# Fitting a nanobody to a helix and strand of YhbY

This site on YhbY, a ribosome assembly RNA-binding protein from Bacillota, poses a mixed chemical problem. Hydrophobic side chains lie between a helix and a strand, bordered by charged and polar groups. A binder has to cover the greasy surface without leaving those groups short of partners.

The target sequence: MINSKQRAWLRSQANPLDSLFQIGKGEMSDQLVRSLDEILSTHELLKINVLKTAEQTPAELARQLAESADADVVQVIGRRIVLYRHSEKLAKAGKAIQLP

The starting nanobody (VHH): EVQLVESGGGVVQPGRSLRLSCAASGFTVEIAFMHWVRQAPGKGLEWIGNILFLGTTYYNPSLKSLVTISRDDSTNTLYLQMNSLRAEDTAIYYCARGGVITGRDGIEGLDSWGKGTLVTVSS

Predicted starting complex, target first:
Amino acid sequence: MINSKQRAWLRSQANPLDSLFQIGKGEMSDQLVRSLDEILSTHELLKINVLKTAEQTPAELARQLAESADADVVQVIGRRIVLYRHSEKLAKAGKAIQLP
Amino acid sequence: EVQLVESGGGVVQPGRSLRLSCAASGFTVEIAFMHWVRQAPGKGLEWIGNILFLGTTYYNPSLKSLVTISRDDSTNTLYLQMNSLRAEDTAIYYCARGGVITGRDGIEGLDSWGKGTLVTVSS
């Protein structure tokens, strides 16, 4: 669990990120969970766009995604969710985010 | 600018195999979810499958035994291998990019499409 100083810092790092990934209609599935896990293994800080076809609000979805992927919710603004999860794969390569 | 260019289509006899290519530019295929989709004459779009960041693939269950998706990150190219082709596999085949984490029909959220390559299966 990240603390409030780390969360504020991550927000600043997330501002310039593009929303490369999207969530649309459908429920939590094995494919969704696997997709999110693979994304977070290669992108510790992730900005997701919630399409209008999604059945849940961005805030509800953020909580479910974070729980399923063992990630932290950094921010929810409008229809965008920012998640963080440490990646051992990136850490071994010397590319992991260094939290304050 | 994002571009996707499919190739490898053409006329092929039933029972033969064919590999389609999709050359990508303007982005790196390794950091995107890449998809294959096809459209038979007079039909809607049919999602074929995708490939995730670490190489995990998902396929339309009705096509699972006939197709294989792969990619070559060094050439920024996506591939679709099709085996035991039948006349009903005649279609325009598209590659597409999307970051869809979920989507029941597989096509939702695809944001960039190639122009397609025509595959005609006939004797």

All structures and binding outcomes here are computed predictions, not measurements. Numbering runs sequentially along each chain instead of following an antibody scheme.

At the start, binder F33, F53 and I101 surround target F21. Binder L52, L54, T56 and Y58 line the helix, while binder G99 makes a backbone hydrogen bond with target Q22. Each candidate is made from, and compared with, the working design, meaning the best so far.

## I101W

I101W, in CDR3, ranks worse. Isoleucine rests against target F21 and L32, whereas the tryptophan candidate cannot be placed reliably on the target. The indole may be too bulky for that space.

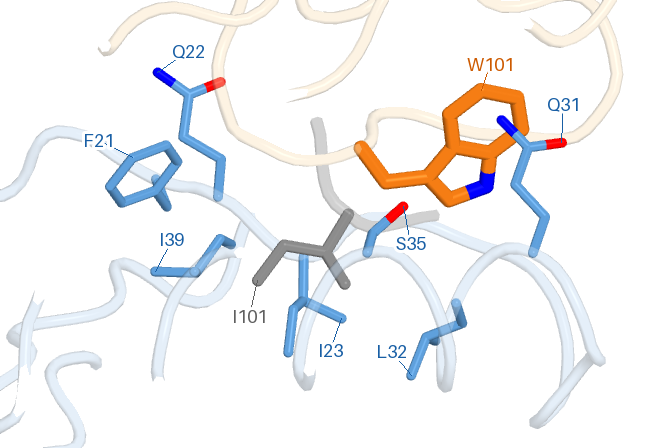
I101W overlaid on the earlier pose, with the old side chain gray, the new one orange and target residues, including F21 and L32, blue. Each close-up shows one of several predicted models, with close polar atoms joined by dashes; a bond that most other predictions lack is treated as absent in the text.

## I101N

Predicted binding is weaker with I101N. Asparagine offers a polar amide where isoleucine meets hydrophobic target F21 and L32. No dependable complex emerges, but the likely cost is lost nonpolar contact.

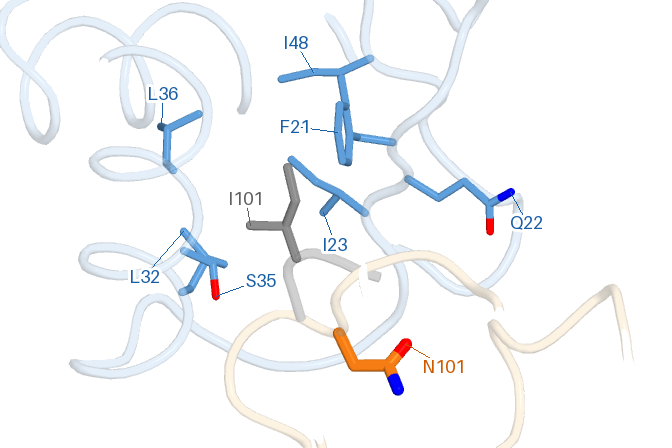
I101N laid onto the earlier pose, near target F21, L32 and I48.

## I101F

I101F is predicted to impair binding, and its docking is uncertain. Phenylalanine is hydrophobic too, so the space by target F21 and L32 probably favors isoleucine's compact, branched shape. The binder keeps I101.

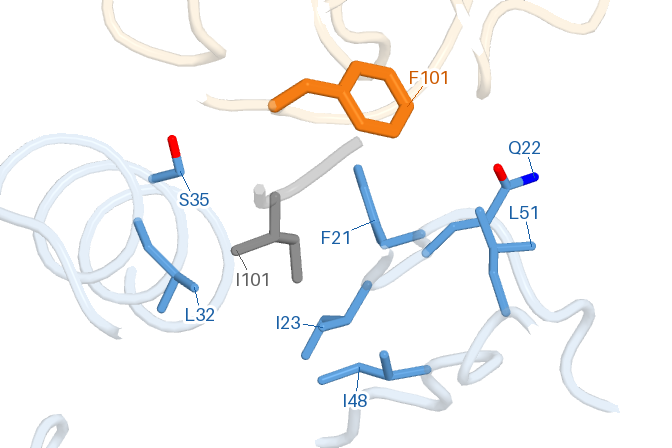
I101F superimposed on the earlier pose, beside target F21, I23 and L32.

## Y58Q

In CDR2, Y58Q ranks worse. Tyrosine lies against target Q31 and R34, and with glutamine the complex is poorly defined. A flexible amide may be a poor substitute for a broad ring.

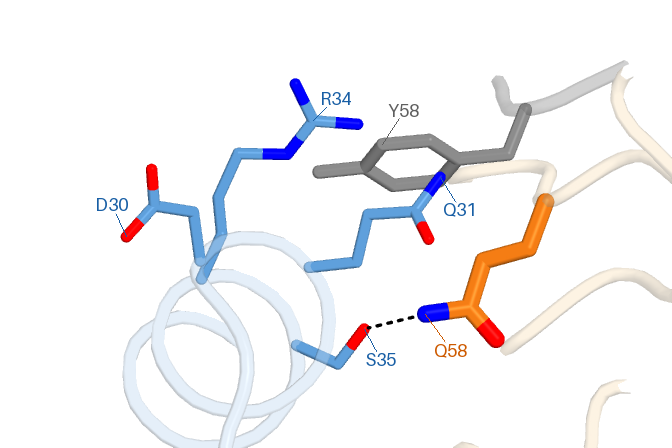
Y58Q with target D30, Q31, R34 and S35.

## Y58N

Y58N is predicted to diminish binding. Asparagine is shorter still and would presumably struggle to reach target Q31 and R34, though there is no trustworthy structure to confirm it. Binder Y58 stays.

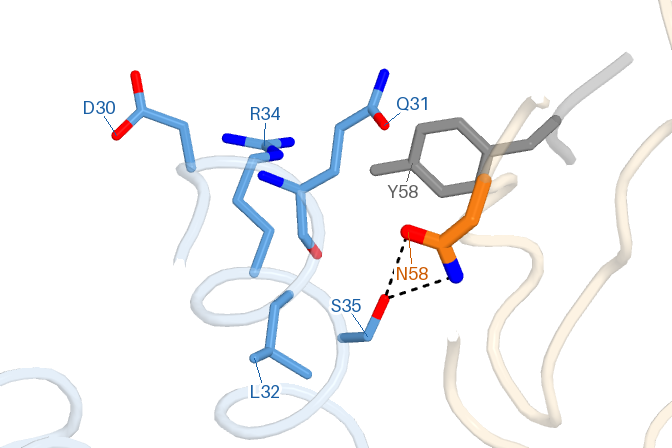
Y58N beside target Q31, R34 and their neighbors.

## G103Q

The CDR3 mutation G103Q ranks worse and leaves the binder's placement unresolved. Glycine has no consistent target contact here, so contacts do not explain the result. The loop may need its backbone freedom.

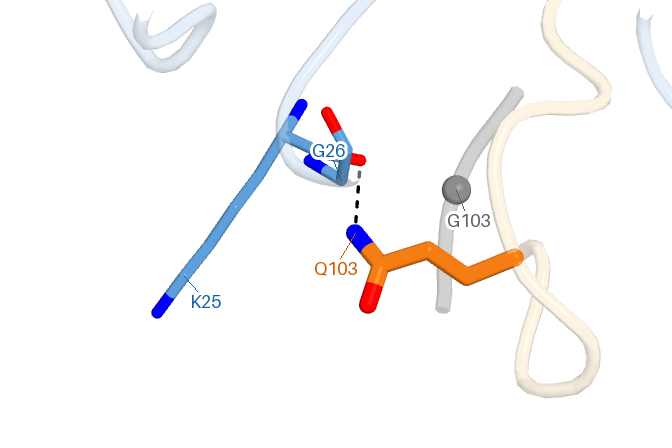
G103Q near target K25 and G26.

## L52K

With L52K in CDR2, predicted binding is weaker. Leucine sits against target S35 and E38. Lysine could in principle pair with that glutamate, but no reliable arrangement appears, perhaps because partly burying a charge costs too much.

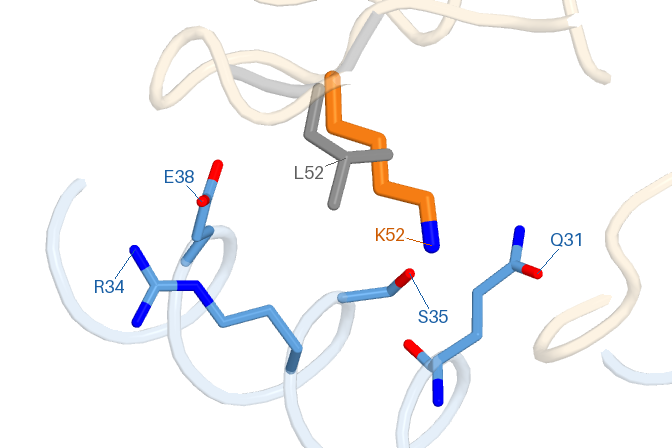
L52K overlaid on the earlier pose, with target R34, S35 and E38.

## V100R

V100R, in CDR3, is predicted to impair binding. Valine only grazes target Q22, yet the arginine candidate has no clear docking geometry. A long, charged side chain may be hard to accommodate beside the target strand.

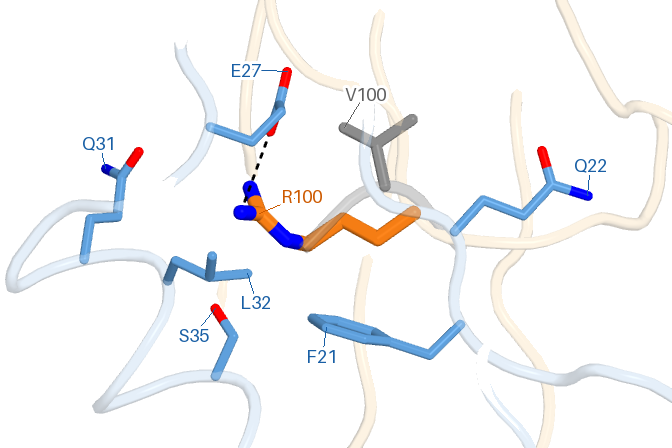
V100R with target F21, Q22, E27 and Q31.

## L52Y

L52Y ranks worse. Leucine's contact with target S35 and E38 gives way to an uncertain complex. Taken with the lysine result, this suggests that a modest aliphatic side chain fits this part of the helix, and binder L52 is retained.

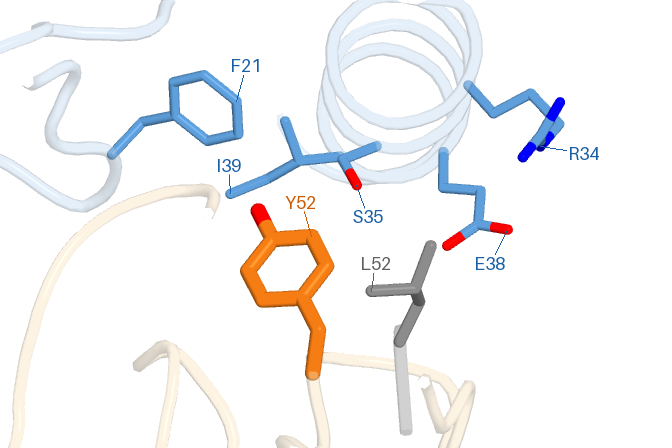
L52Y near target S35, E38 and I39.

## T102I

Predicted binding weakens with T102I in CDR3. Threonine brushes target G24 and K25, while the isoleucine candidate lacks a dependable placement. Such light contacts explain little, although a hydroxyl may suit this edge better than extra hydrocarbon.

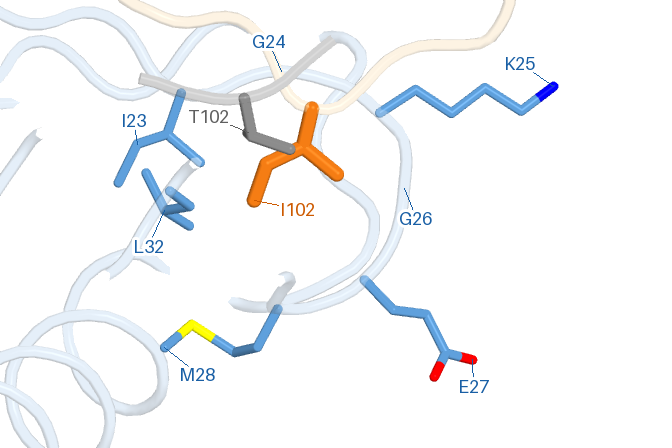
T102I beside target G24, K25 and G26.

## G109D

G109D, also in CDR3, ranks worse. Glycine makes only glancing contact with target Q22 and L51, and the aspartate complex is unresolved. Added charge, added bulk or reduced flexibility could each be responsible.

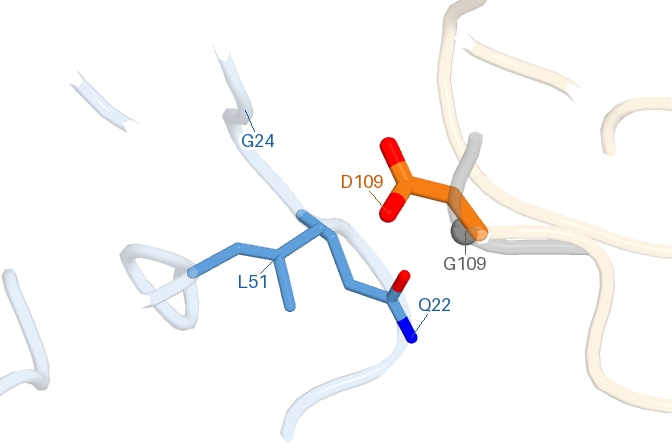
G109D laid onto the earlier pose, with target Q22, G24 and L51.

## N50D

N50D in CDR2 is predicted to diminish binding. Asparagine just reaches target Q31, and the aspartate candidate cannot be positioned with certainty. The two side chains are similar in size, which points to the new charge or the lost hydrogen bond donor. The starting sequence remains the working design.

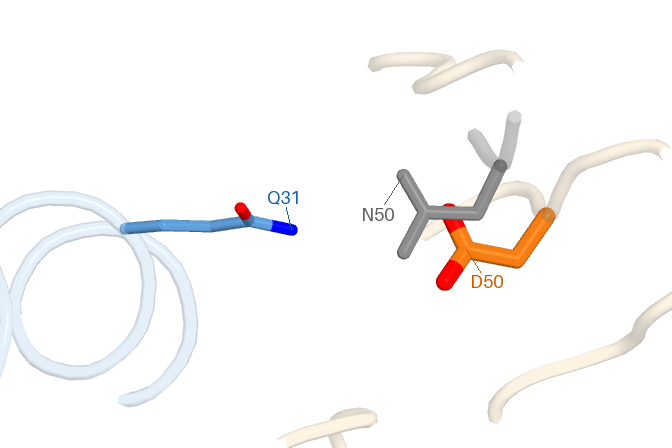
N50D next to target Q31.

## F53L

F53L, in CDR2, ranks better and enters the working design. Phenylalanine contacts target F21, I39 and H43. Leucine gives up H43 but keeps the other contacts and the backbone hydrogen bond to target E38, while binder L54 gains contact with target T42. The smaller hydrophobe may let the loop settle more comfortably against the helix.

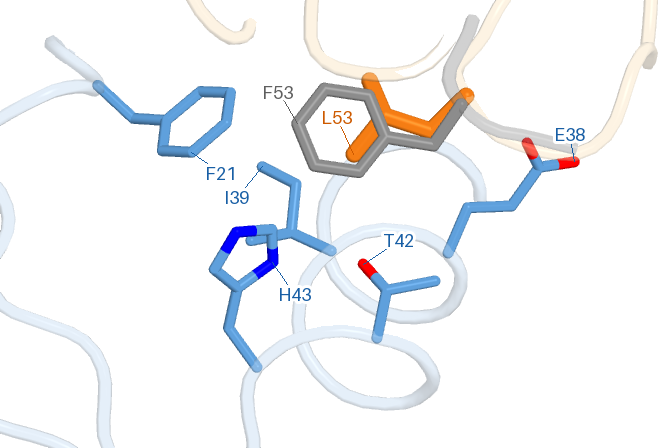
F53L among target F21, E38, I39, T42 and H43.

## G99L

G99L, in CDR3, is predicted to boost binding greatly and is carried forward. Glycine offers only a backbone-to-backbone hydrogen bond with target Q22. Leucine preserves it and adds a side chain against target F21, so fuller burial of that ring is the likely benefit. Elsewhere, binder T56 gains contact with target R34, and binder L54 loses its contact with target T42.

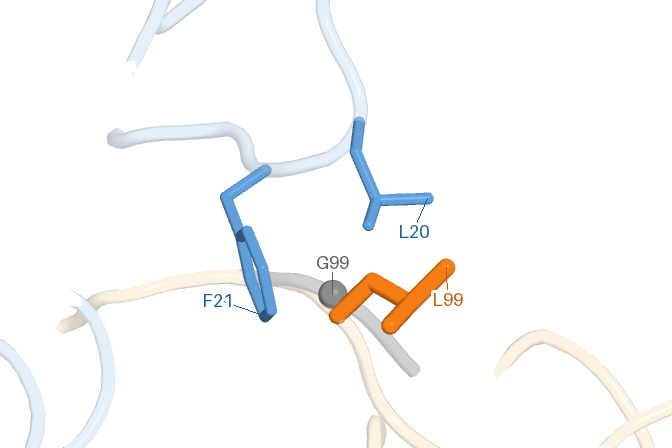
G99L beside target L20 and F21.

## T56E

Predicted binding is far weaker with T56E in CDR2. Threonine hydrogen bonds to target R34 and E38 and also leans on the arginine. Glutamate loses these interactions and brings a negative charge close to E38. Repulsion plausibly outweighs any attraction to R34, and the binder keeps T56.

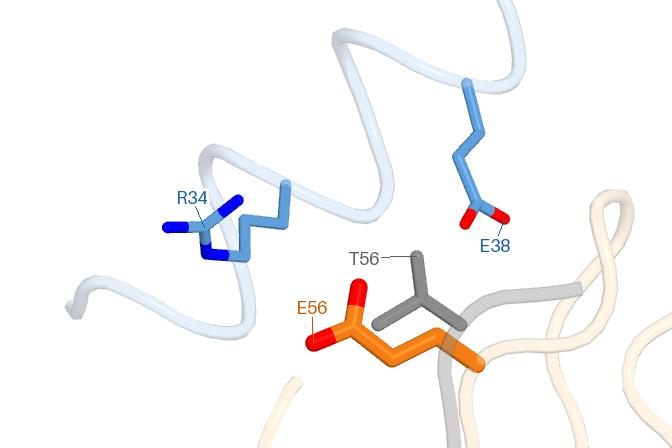
T56E with target R34 and E38.

## L54H

L54H, in the same loop, ranks far worse. Leucine lies against target E38 and K89, with its backbone hydrogen bonded to E38. Histidine yields no reliable complex. Its rigid, polar ring may fit poorly against the aliphatic stems of those side chains, so the mutation's cost could be one of shape as well as polarity. Binder L54 stays.

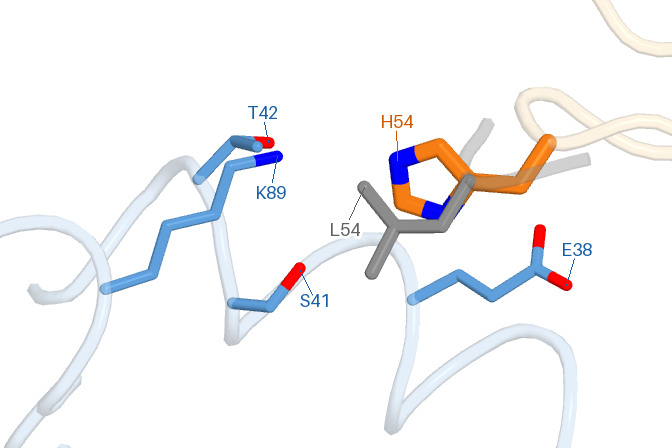
L54H near target E38, S41, T42 and K89.

## I31N

I31N, in CDR1, is predicted to improve binding and joins the working design. Isoleucine only skims target F21, and asparagine makes similarly faint contact with target L20, F21 and H43. Binder L54 also regains target T42. A polar residue may suit this rim position, but the contacts give no firm explanation.

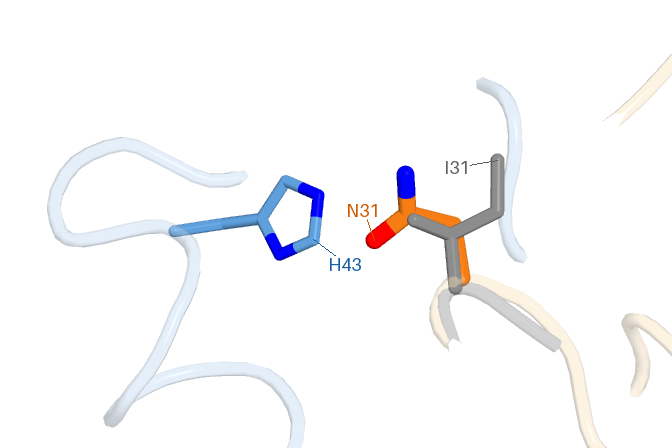
I31N beside target H43.

## E30S

E30S, also in CDR1, leaves predicted binding about the same. Neither glutamate nor serine holds a lasting contact with the target, consistent with a position outside the interface. The working design keeps E30.

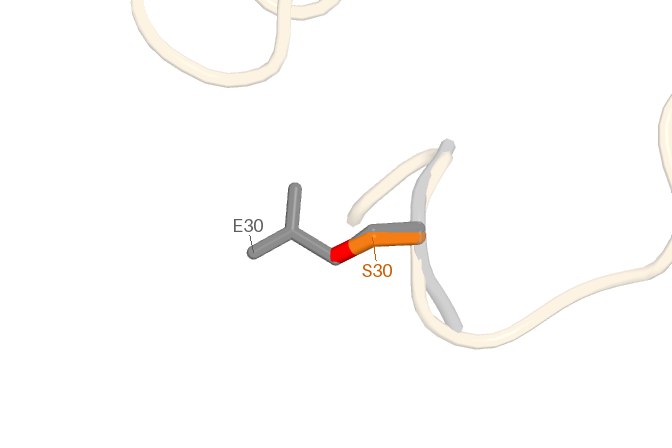
E30S, with no target residue near enough to be drawn.

## F53L+G99L+I31N

The best design overall carries F53L+G99L+I31N. It ranks far better than the start, and its interface is predicted with confidence.

Its sequence: EVQLVESGGGVVQPGRSLRLSCAASGFTVENAFMHWVRQAPGKGLEWIGNILLLGTTYYNPSLKSLVTISRDDSTNTLYLQMNSLRAEDTAIYYCARGLVITGRDGIEGLDSWGKGTLVTVSS

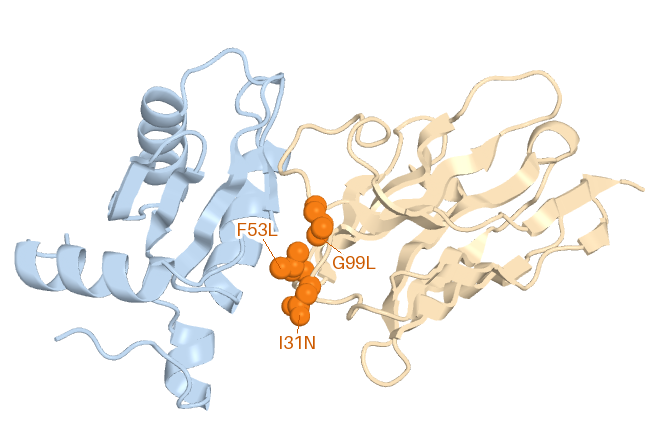
The whole final complex, with the target pale blue, the binder pale orange and the side chains from F53L+G99L+I31N as orange spheres.

## What this target wants from a binder

The predictions favor a hydrophobic collar around target F21, built from binder F33, L53, L99 and I101. Leucine at binder position 99 gives the largest predicted gain, and leucine outranks phenylalanine at 53. At 101, isoleucine also reaches target L32, I39 and I48 in the final model, and it ranks above the aromatic and polar replacements tried. The backbones of binder L99 and I101 hydrogen bond to that of target Q22, with binder V100 resting against the same residue.

Along the helix, the favored binder has leucines at 52 and 54, backbone hydrogen bonds from 53 and 54 to target E38, and a tyrosine at 58 against target Q31. A small, neutral hydroxyl at binder position 56 serves both target R34 and E38. At the rim, asparagine is preferred to isoleucine at binder position 31.

The predictions argue most strongly against an acid at binder position 56 and histidine at 54. They also disfavor the charges tried at 50, 52, 100 and 109, tyrosine at 52, amides at 58, isoleucine at 102 and glutamine at 103. Those candidates lack reliable structures, so their rankings deserve more weight than the explanations offered for them.